# A minibinder against a sigma factor region 4 protein

The starting design is a helical minibinder of 68 residues that finds no well-defined seat on its target, an RNA polymerase sigma factor 70 region 4 type 2 domain-containing protein from Lactobacillaceae. Every structure and every effect on binding described here is computed rather than measured.

Target sequence: MVDIDINEEETAAKAREFLEVDLPKLASLADRDVTSLSSPQLSFSCSHGHSKSSDDILIDHWSADVALVAVHAAAHHIPNLNNQRDVFILTYFKGWTEKELSIKLGISRSTITRYKKSALVEFAERLDVQKRKPQHQCDWLESLIVSHN

Starting binder: PTPEEYYRIIKRYEKKPPFFAEMFLRGVKYLSADFIRELIRIARERGDPIADKLEEALREREERERRQ

Backbone model:
């Protein structure tokens, strides 16, 4: 029996830390704006596998681009049944406050908090899927899933 | 990934802009205590000074565990 017992609280915390601390650094390395991830279509792609250089700087930019593509795909595959995708994207890619989200979506701030946590867990699960796809090849990107002991 | 594979990822990115390696090191505190102990063993076998940061991460992991 293969059983994944996700610690949702810790998974959300790890995902939040990644989005707040690491994602801006990846975007900066790639010379891109985090807000560009909010659109359903990326304004860039990572497609240079055959022309990839062994230069450390060039490799770093390619690695950052690949990670950004995977992050974008994971975010836009979050189900939007309860506006969780919108809450996620506006929060972490556009920097909206819970007050702004509450006004925009017409739901309470406590509901926004719940949706953010749910969206963070869903994002972590989707990122694991996206980073393993052959076209992304982001196996170096750490899983955000935290399991119970 | 196995502890050896995780260690190799840290070392692969160590010579690049330091935030890649830093990113993986920040994530260590979310790994199981046994996994972190194995990372420490691997780093110490190779005389790698990141063992000190890995021990710090283990202390953070164990502290969080007590709070749960």
């Amino acid at each position: 029996m293969v059983d994944i017992d996700i610690n949702e609280e810790e998974t959300a915390a790890k995902a939040r830390e990644f989005l707040e601390v690491d994602l801006p650094k990846l975007a900066s390395l790639a010379d891109r704006d985090v807000t560009s991830l909010s659109s359903p279509q990326l304004s860039f792609s990572c497609s240079h596998g055959h022309s990839k250089s062994s230069d450390d700087i060039l490799i770093d930019h390619w690695s950052a681009d690949v990670a950004l593509v995977a992050v974008h795909a994971a975010a836009h595959h979050i189900p939007n049944l309860n506006n969780q995708r919108d809450v996620f994207i506006l929060t972490y890619f556009k920097g909206w406050t819970e007050k702004e989200l509450s006004i925009k979506l017409g739901i309470s701030r406590s509901t926004i908090t719940r949706y953010k946590k749910s969206a963070l867990v869903e994002f972590a699960e989707r990122l694991d899927v996206q980073k393993r796809k052959p076209q992304h090849q982001c196996d170096w990107l750490e899983s955000l899933i935290v399991s119970h002991n | 990934p196995t502890p050896e594979e995780y260690y190799r990822i840290i070392k692969r990115y160590e010579k690049k802009p330091p935030f890649f390696a830093e990113m993986f090191l920040r994530g260590v505190k979310y790994l199981s205590a046994d996994f972190i102990r194995e990372l420490i063993r691997i780093a110490r076998e190779r005389g790698d000074p990141i063992a000190d940061k890995l021990e710090e991460a283990l202390r953070e992991r164990e502290e969080r565990e007590r709070r749960q």

Each candidate makes one or more swaps in the best binder so far, the parent sequence.

## The first two helices and their loops

Basically, Tyr13→Met/Ser32→His pushes predicted binding sharply upward. The binder now settles into a definite position, with Met13 of helix 1 against target Trp140 and the loop residue His32 against target Asn149. A flexible, nonpolar methionine suits an indole ring, although this candidate cannot separate the two swaps. Both are carried forward.

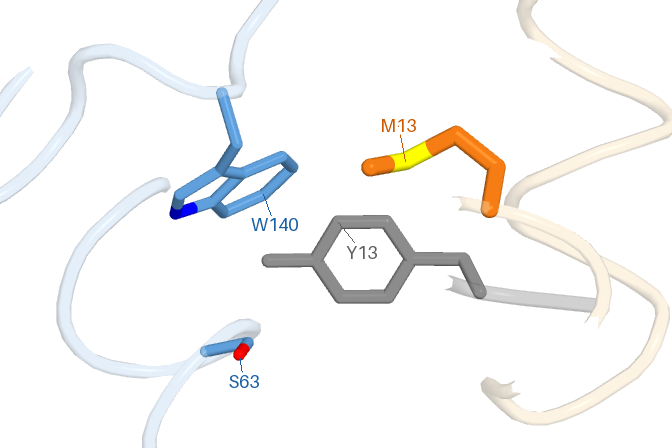
Tyr13→Met beside target Ser63 and Trp140, with the old side chain in gray, the new one in orange and target residues in blue. These views use one predicted model apiece and draw its polar contacts as dashes; the discussion ignores those that don't recur across predictions.

Introduced into the parent sequence, Lys29→Tyr/Arg64→His produces a large loss in predicted binding. In the parent, Lys29 of helix 2 forms a salt bridge with target Glu17, and Arg64 of helix 4 with target Glu10. Neither replacement is reliably positive, which may be why the binder loses its defined position. The parent stays.

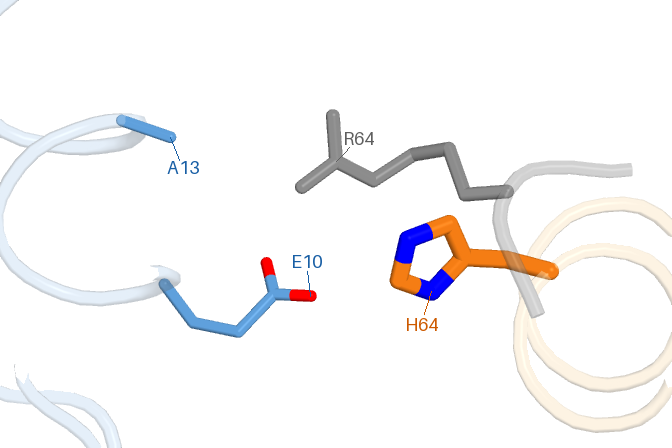
Arg64→His with target Glu10 and Ala13.

Following Pro17→Leu/Phe19→Tyr/Lys29→Asn, the modelled complex is far less stable. The binder's loop residue Pro17 normally rests on target Asp60, and Phe19 of helix 2 lies against target Asp22, Lys25 and Leu26. The swaps free the loop backbone, add a hydroxyl to a packed ring and remove the charge facing target Glu17. No clear docking remains to show which matters most, and all are dropped.

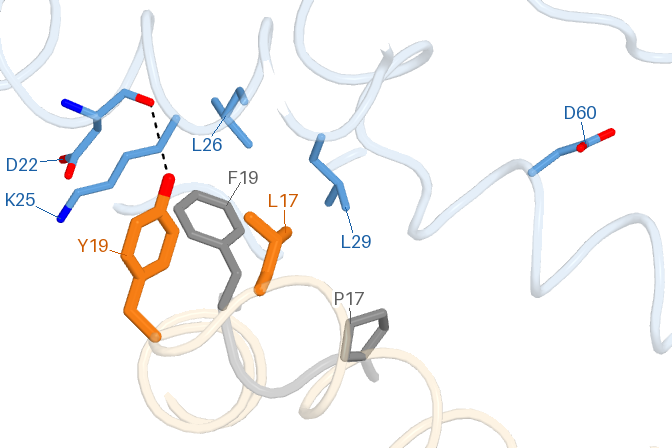
Phe19→Tyr and Pro17→Leu with target Asp22, Lys25, Leu26, Leu29 and Asp60.

For Pro17→Arg/Phe20→Met/Arg64→Lys, the prediction is strongly unfavorable. The parent's Phe20, on helix 2, sits among target Leu29, Ser63 and Trp140, whereas this candidate cannot be placed with confidence. Methionine may fill that space less well than a ring, but the loop change or the shorter reach toward target Glu10 could also be responsible. None is kept.

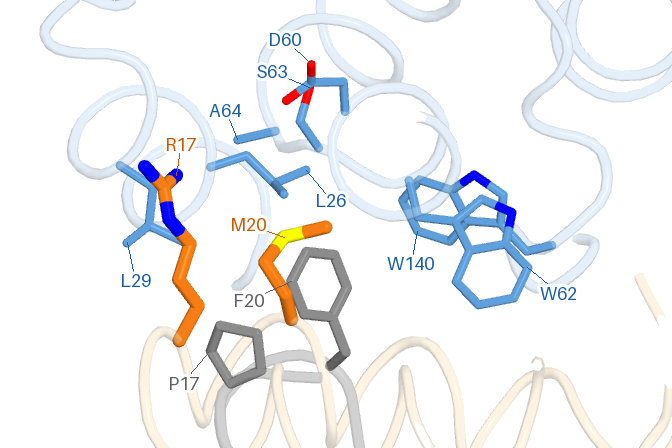
Phe20→Met and Pro17→Arg near target Leu29, Asp60, Ser63 and Trp140.

The binder with Phe24→Trp is expected to bind more avidly than the parent sequence. This helix 2 position keeps its packing against target Glu142 and gains a hydrogen bond to the backbone of target Trp140, plausibly because indole has an NH donor that phenylalanine lacks. Binder Met23 also reaches target Trp140, while binder Phe20 leaves target Ser63. Trp24 joins the parent.

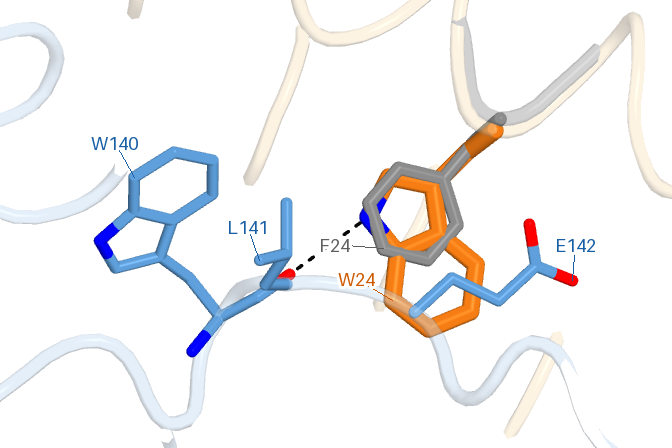
Phe24→Trp with target Trp140, Leu141 and Glu142.

On its own, Pro17→Met pushes predicted binding steeply downward. The loop residue trades target Asp60 for target Trp140. Meanwhile binder Phe20 moves from target Leu29 to Ser63, and binder His32 loses a hydrogen bond to the backbone of target Asn149. The new contact looks reasonable, so the cost may lie in these wider adjustments. The parent is unchanged.

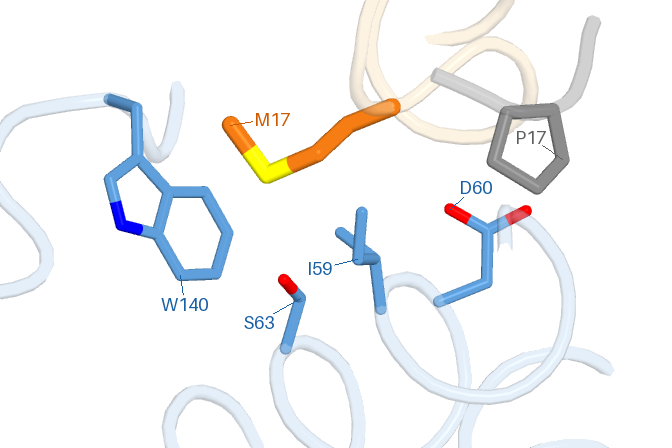
Pro17→Met with target Ile59, Asp60, Ser63 and Trp140, the old binder superimposed on the new pose.

Introduced into the parent sequence, His32→Ser produces essentially no net change in predicted binding. Histidine lies against target Asn149 and hydrogen bonds to its backbone, while serine only grazes it. That contact seems dispensable, which points to Met13 as the likelier source of the first gain. His32 stays.

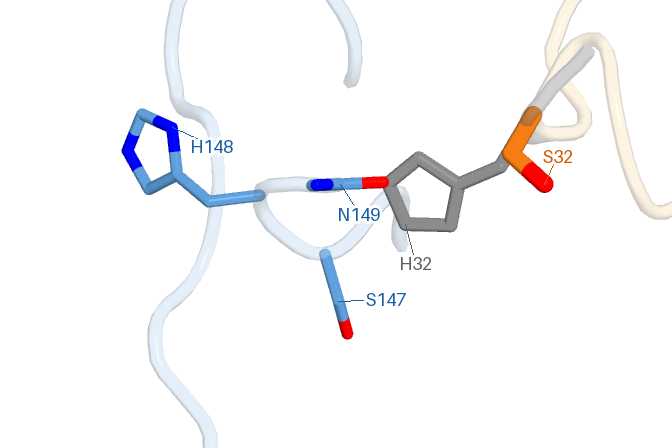
His32→Ser with target Ser147, His148 and Asn149.

## The charged flanks and the middle of helix 2

Following Lys16→Asn/Arg61→Asp, the complex is predicted to be much less stable. The parent has salt bridges from Lys16 of helix 1 to target Asp60 and from Arg61 of helix 4 to target Glu10. Neutralizing one charge and reversing the other probably suits these acidic sites poorly, and the binder no longer docks in a definite way. Both swaps are discarded.

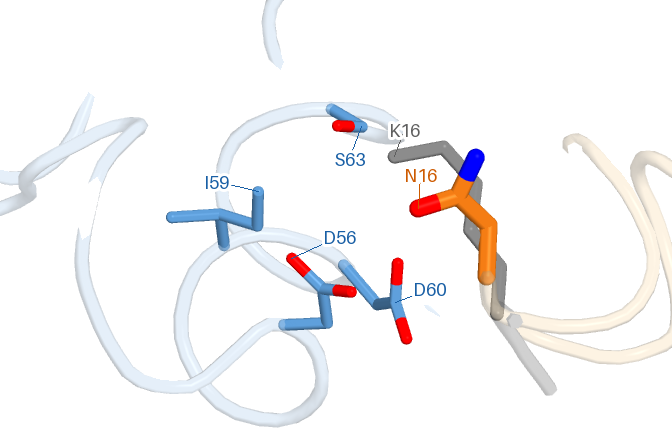
Lys16→Asn with target Asp56, Ile59, Asp60 and Ser63, the candidate superimposed on the parent's pose.

Against this target, Lys15→Glu/Phe19→Tyr/Met23→Lys is computed to be very unfavorable. Binder Lys15 has no lasting partner, but Met23 nestles against target Asp22, Trp140 and Leu141, and Phe19 against a patch including target Leu26 and Leu29. Adding a charge and a hydroxyl to these largely nonpolar contacts could explain why no reliable placement survives, though no swap is isolated. The parent stands.

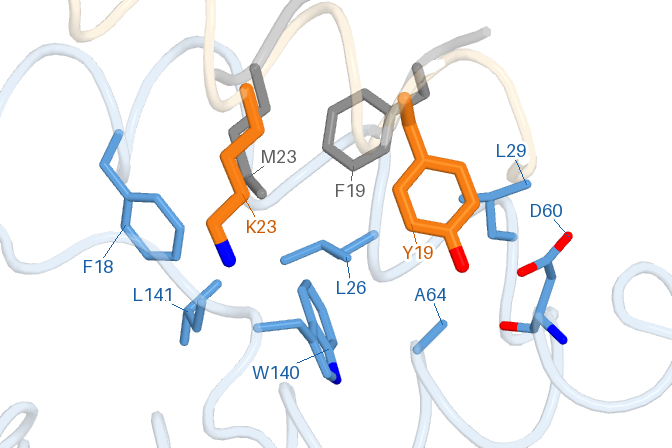
Met23→Lys and Phe19→Tyr near target Phe18, Leu26, Leu29, Trp140 and Leu141, the candidate superimposed on the parent's pose.

The binder with Lys15→Arg/Leu31→Arg is predicted to bind more avidly than the parent sequence. Position 15, in helix 1, makes no persistent contact either way, and loop position 31 goes from no regular partner to just brushing target Glu142. Extra positive charge near an acidic surface may help, but the contacts do not really explain the gain. Both arginines are carried forward.

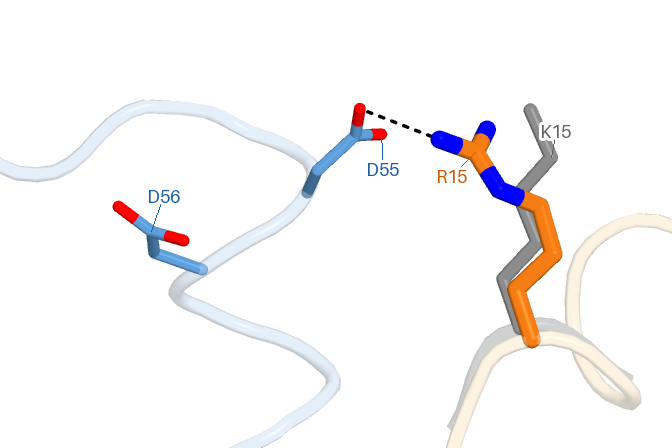
Lys15→Arg with target Asp55 and Asp56.

Basically, His32→Gln/Arg61→Tyr sends predicted binding far downward. The parent's contacts with target Asn149 and Glu10 give way to an uncertain placement. Since binder position 32 tolerates serine, the lost Arg61 salt bridge is the stronger suspect, although glutamine is untested alone. Neither swap is kept.

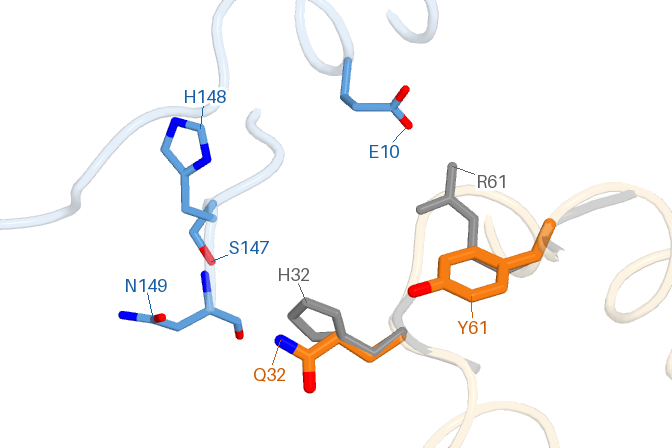
His32→Gln and Arg61→Tyr near target Asn149 and Glu10, the candidate superimposed on the parent's pose.

Introduced into the parent sequence, Arg15→Gln/Met23→Trp produces a heavy loss in computed binding. Position 15 still has no steady partner. Trp23 keeps methionine's neighbors and adds target Phe18 and Glu142, while binder Pro17 gains target Leu29 and binder Tyr30 gains target Glu17. These added contacts do not account for a loss; crowding by the large ring or the missing charge might. The candidate is set aside.

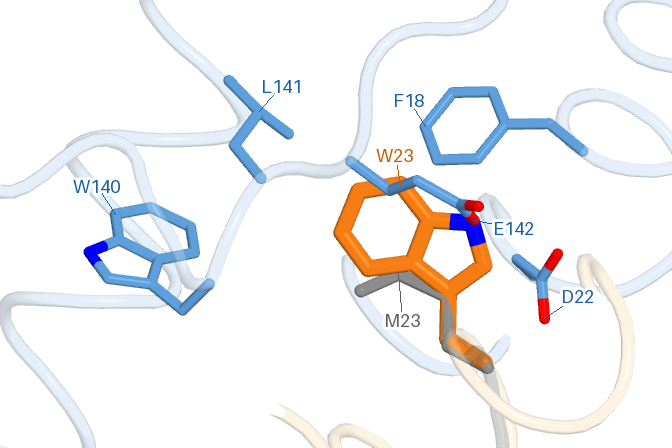
Met23→Trp with target Phe18, Asp22, Trp140, Leu141 and Glu142.

Following Trp24→His, the modelled complex is less stable. Histidine preserves both the backbone hydrogen bond and the packing at target Trp140, but no longer covers target Glu142, which now pairs with binder Arg31. This suggests that the broad indole surface matters as well as its donor. Trp24 remains.

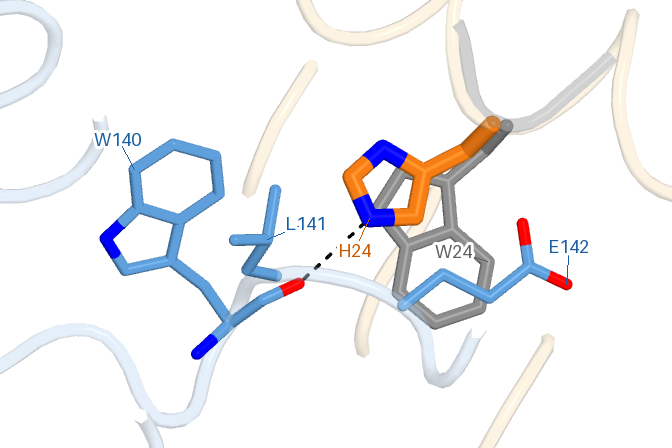
Trp24→His with target Trp140, Leu141 and Glu142.

For Lys16→Arg/Glu22→Val, the prediction is unfavorable. Binder position 16 exchanges packing on target Ile59 for a hydrogen bond to target Ser63, and position 22 in helix 2 gives up a glancing contact with target Lys25. Binder Phe20 also leaves target Leu29. The losses may outweigh both the new bond and the relief of a like-charge approach between binder Arg26 and target Lys25. The parent is retained.

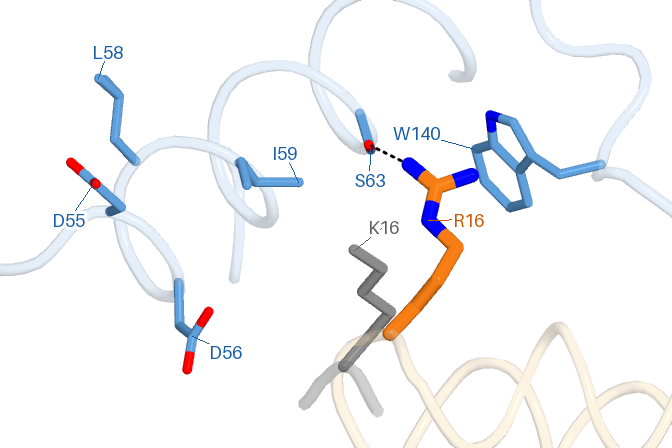
Lys16→Arg near target Asp56, Ile59 and Ser63.

## Around target Glu17, Asp22 and Trp140

The binder with Arg26→Asn/Arg64→Asn is expected to bind far less avidly than the parent sequence. Arg26 of helix 2 lies across target Val21 and pairs with target Asp22, while Arg64 pairs with target Glu10. Short, neutral asparagines can form neither salt bridge, which probably explains why the docking becomes undefined. Both arginines stay.

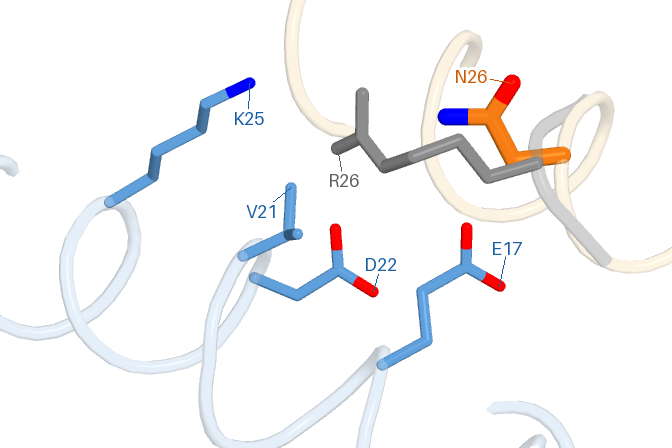
Arg26→Asn with target Glu17, Val21, Asp22 and Lys25.

By itself, Gly27→Arg pushes predicted binding sharply downward. This helix 2 glycine only skims target Lys14 and Glu142, whereas arginine presses on target Lys14 and Phe18 and bridges to target Asp22. Binder Arg31 gains a bridge to target Glu142, but binder Arg26 loses target Val21 and binder Tyr30 loses target Val146. Fitting the long side chain in this setting may unsettle its neighbors, and the parent is unchanged.

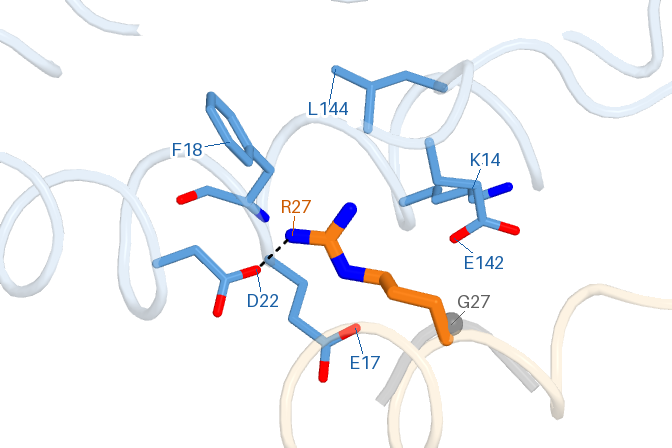
Gly27→Arg near target Lys14, Phe18, Asp22 and Glu142.

Introduced into the parent sequence, Pro1→Met/Pro17→Met/Gly27→Arg produces a gain in predicted binding. Arg27 now lies along target Lys14 and Glu17, with salt bridges to target Glu17 and Asp22. Met17 reaches target Ser63 and Trp140, where this parent's proline has no stable contact, and position 1 remains without a partner. Binder Phe20 leaves target Leu29 for Leu26, Ala64 and Ala67, while binder Phe19 and Met23 release target Asp22 and Trp140, respectively.

Met17 and Arg27 each fare badly alone, so they may together support a seating that neither achieves separately, although a role for Met1 is not excluded. All three are carried forward.

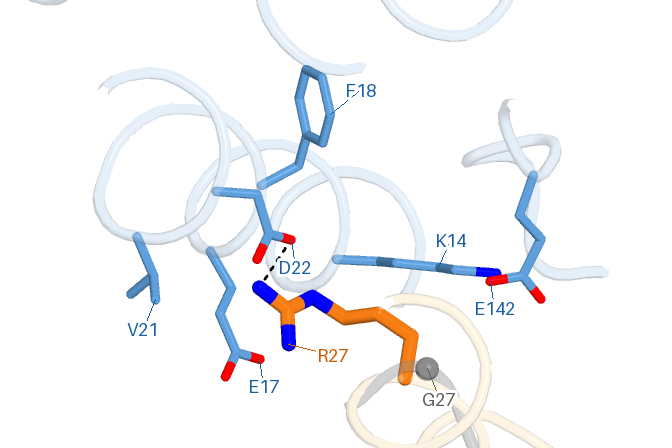
Gly27→Arg near target Lys14, Glu17, Phe18 and Asp22.

Following Met13→Trp/Lys29→Ile, the predicted complex is far less stable. Binder position 13 loses target Trp140, position 29 loses its salt bridge to target Glu17, and neither finds another partner. The whole binder shifts, pulling its Met17 off target Trp140 and its Phe20 off target Ala64 and Ala67. Added bulk, lost charge or both could be the cause, and the swaps are dropped.

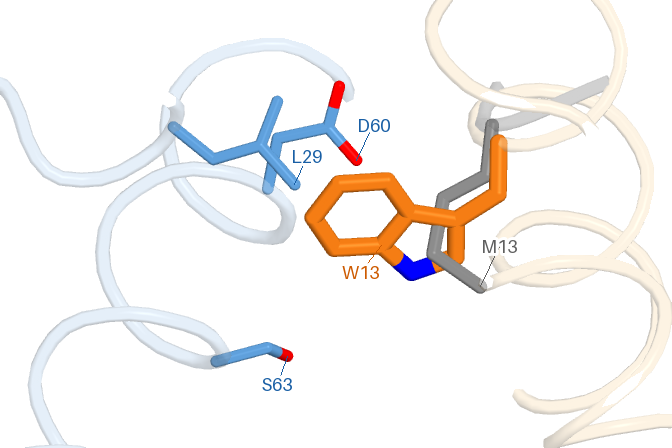
Met13→Trp with target Leu29, Asp60 and Ser63, the old binder superimposed on the new pose.

## The whole interface

The best design overall carries Pro1→Met/Tyr13→Met/Lys15→Arg/Pro17→Met/Phe24→Trp/Gly27→Arg/Leu31→Arg/Ser32→His. It has a confidently modelled interface and is predicted to bind far better than the start.

Final binder: MTPEEYYRIIKRMERKMPFFAEMWLRRVKYRHADFIRELIRIARERGDPIADKLEEALREREERERRQ

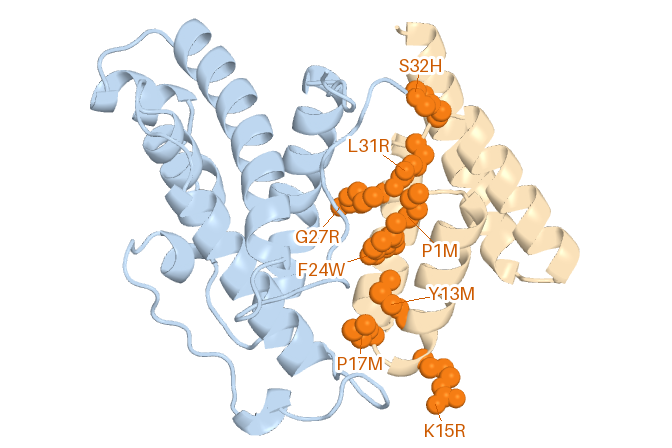
The final complex, with the target in pale blue, the binder in pale orange and side chains that differ from the start as orange spheres.

The predictions favor a nonpolar center built around binder helix 2. Phe19 covers target Lys25, Leu26 and Leu29, Phe20 fits among target Leu26, Ser63, Ala64, Ala67 and Trp140, and Met23 meets target Phe18 and Asp22. Flexible methionines at binder positions 13 and 17 gather around target Trp140. Position 24 does best with tryptophan, a broad ring that can also donate a hydrogen bond to the target backbone.

Around that center, they favor long, positive side chains. Binder Arg26, Arg27 and Lys29 serve the acidic patch of target Glu17 and Asp22, Arg31 pairs with target Glu142, and Arg61 and Arg64 pair with target Glu10. Binder Tyr30 adds hydrogen bonds to target Ala13 and Glu17, and binder Gln68 to target Glu10, though neither is tested by a swap. Binder position 32 accepts histidine or serine.

The predictions argue against removing the salt-bridging charges at binder positions 26, 29, 61 and 64, and against Trp13, Tyr19, Met20, Lys23 or Trp23 in the binder, with the caution that all these are seen only in combined swaps. They also disfavor installing Met17 or Arg27 alone: these residues are favored only when they arrive together, here alongside Met1.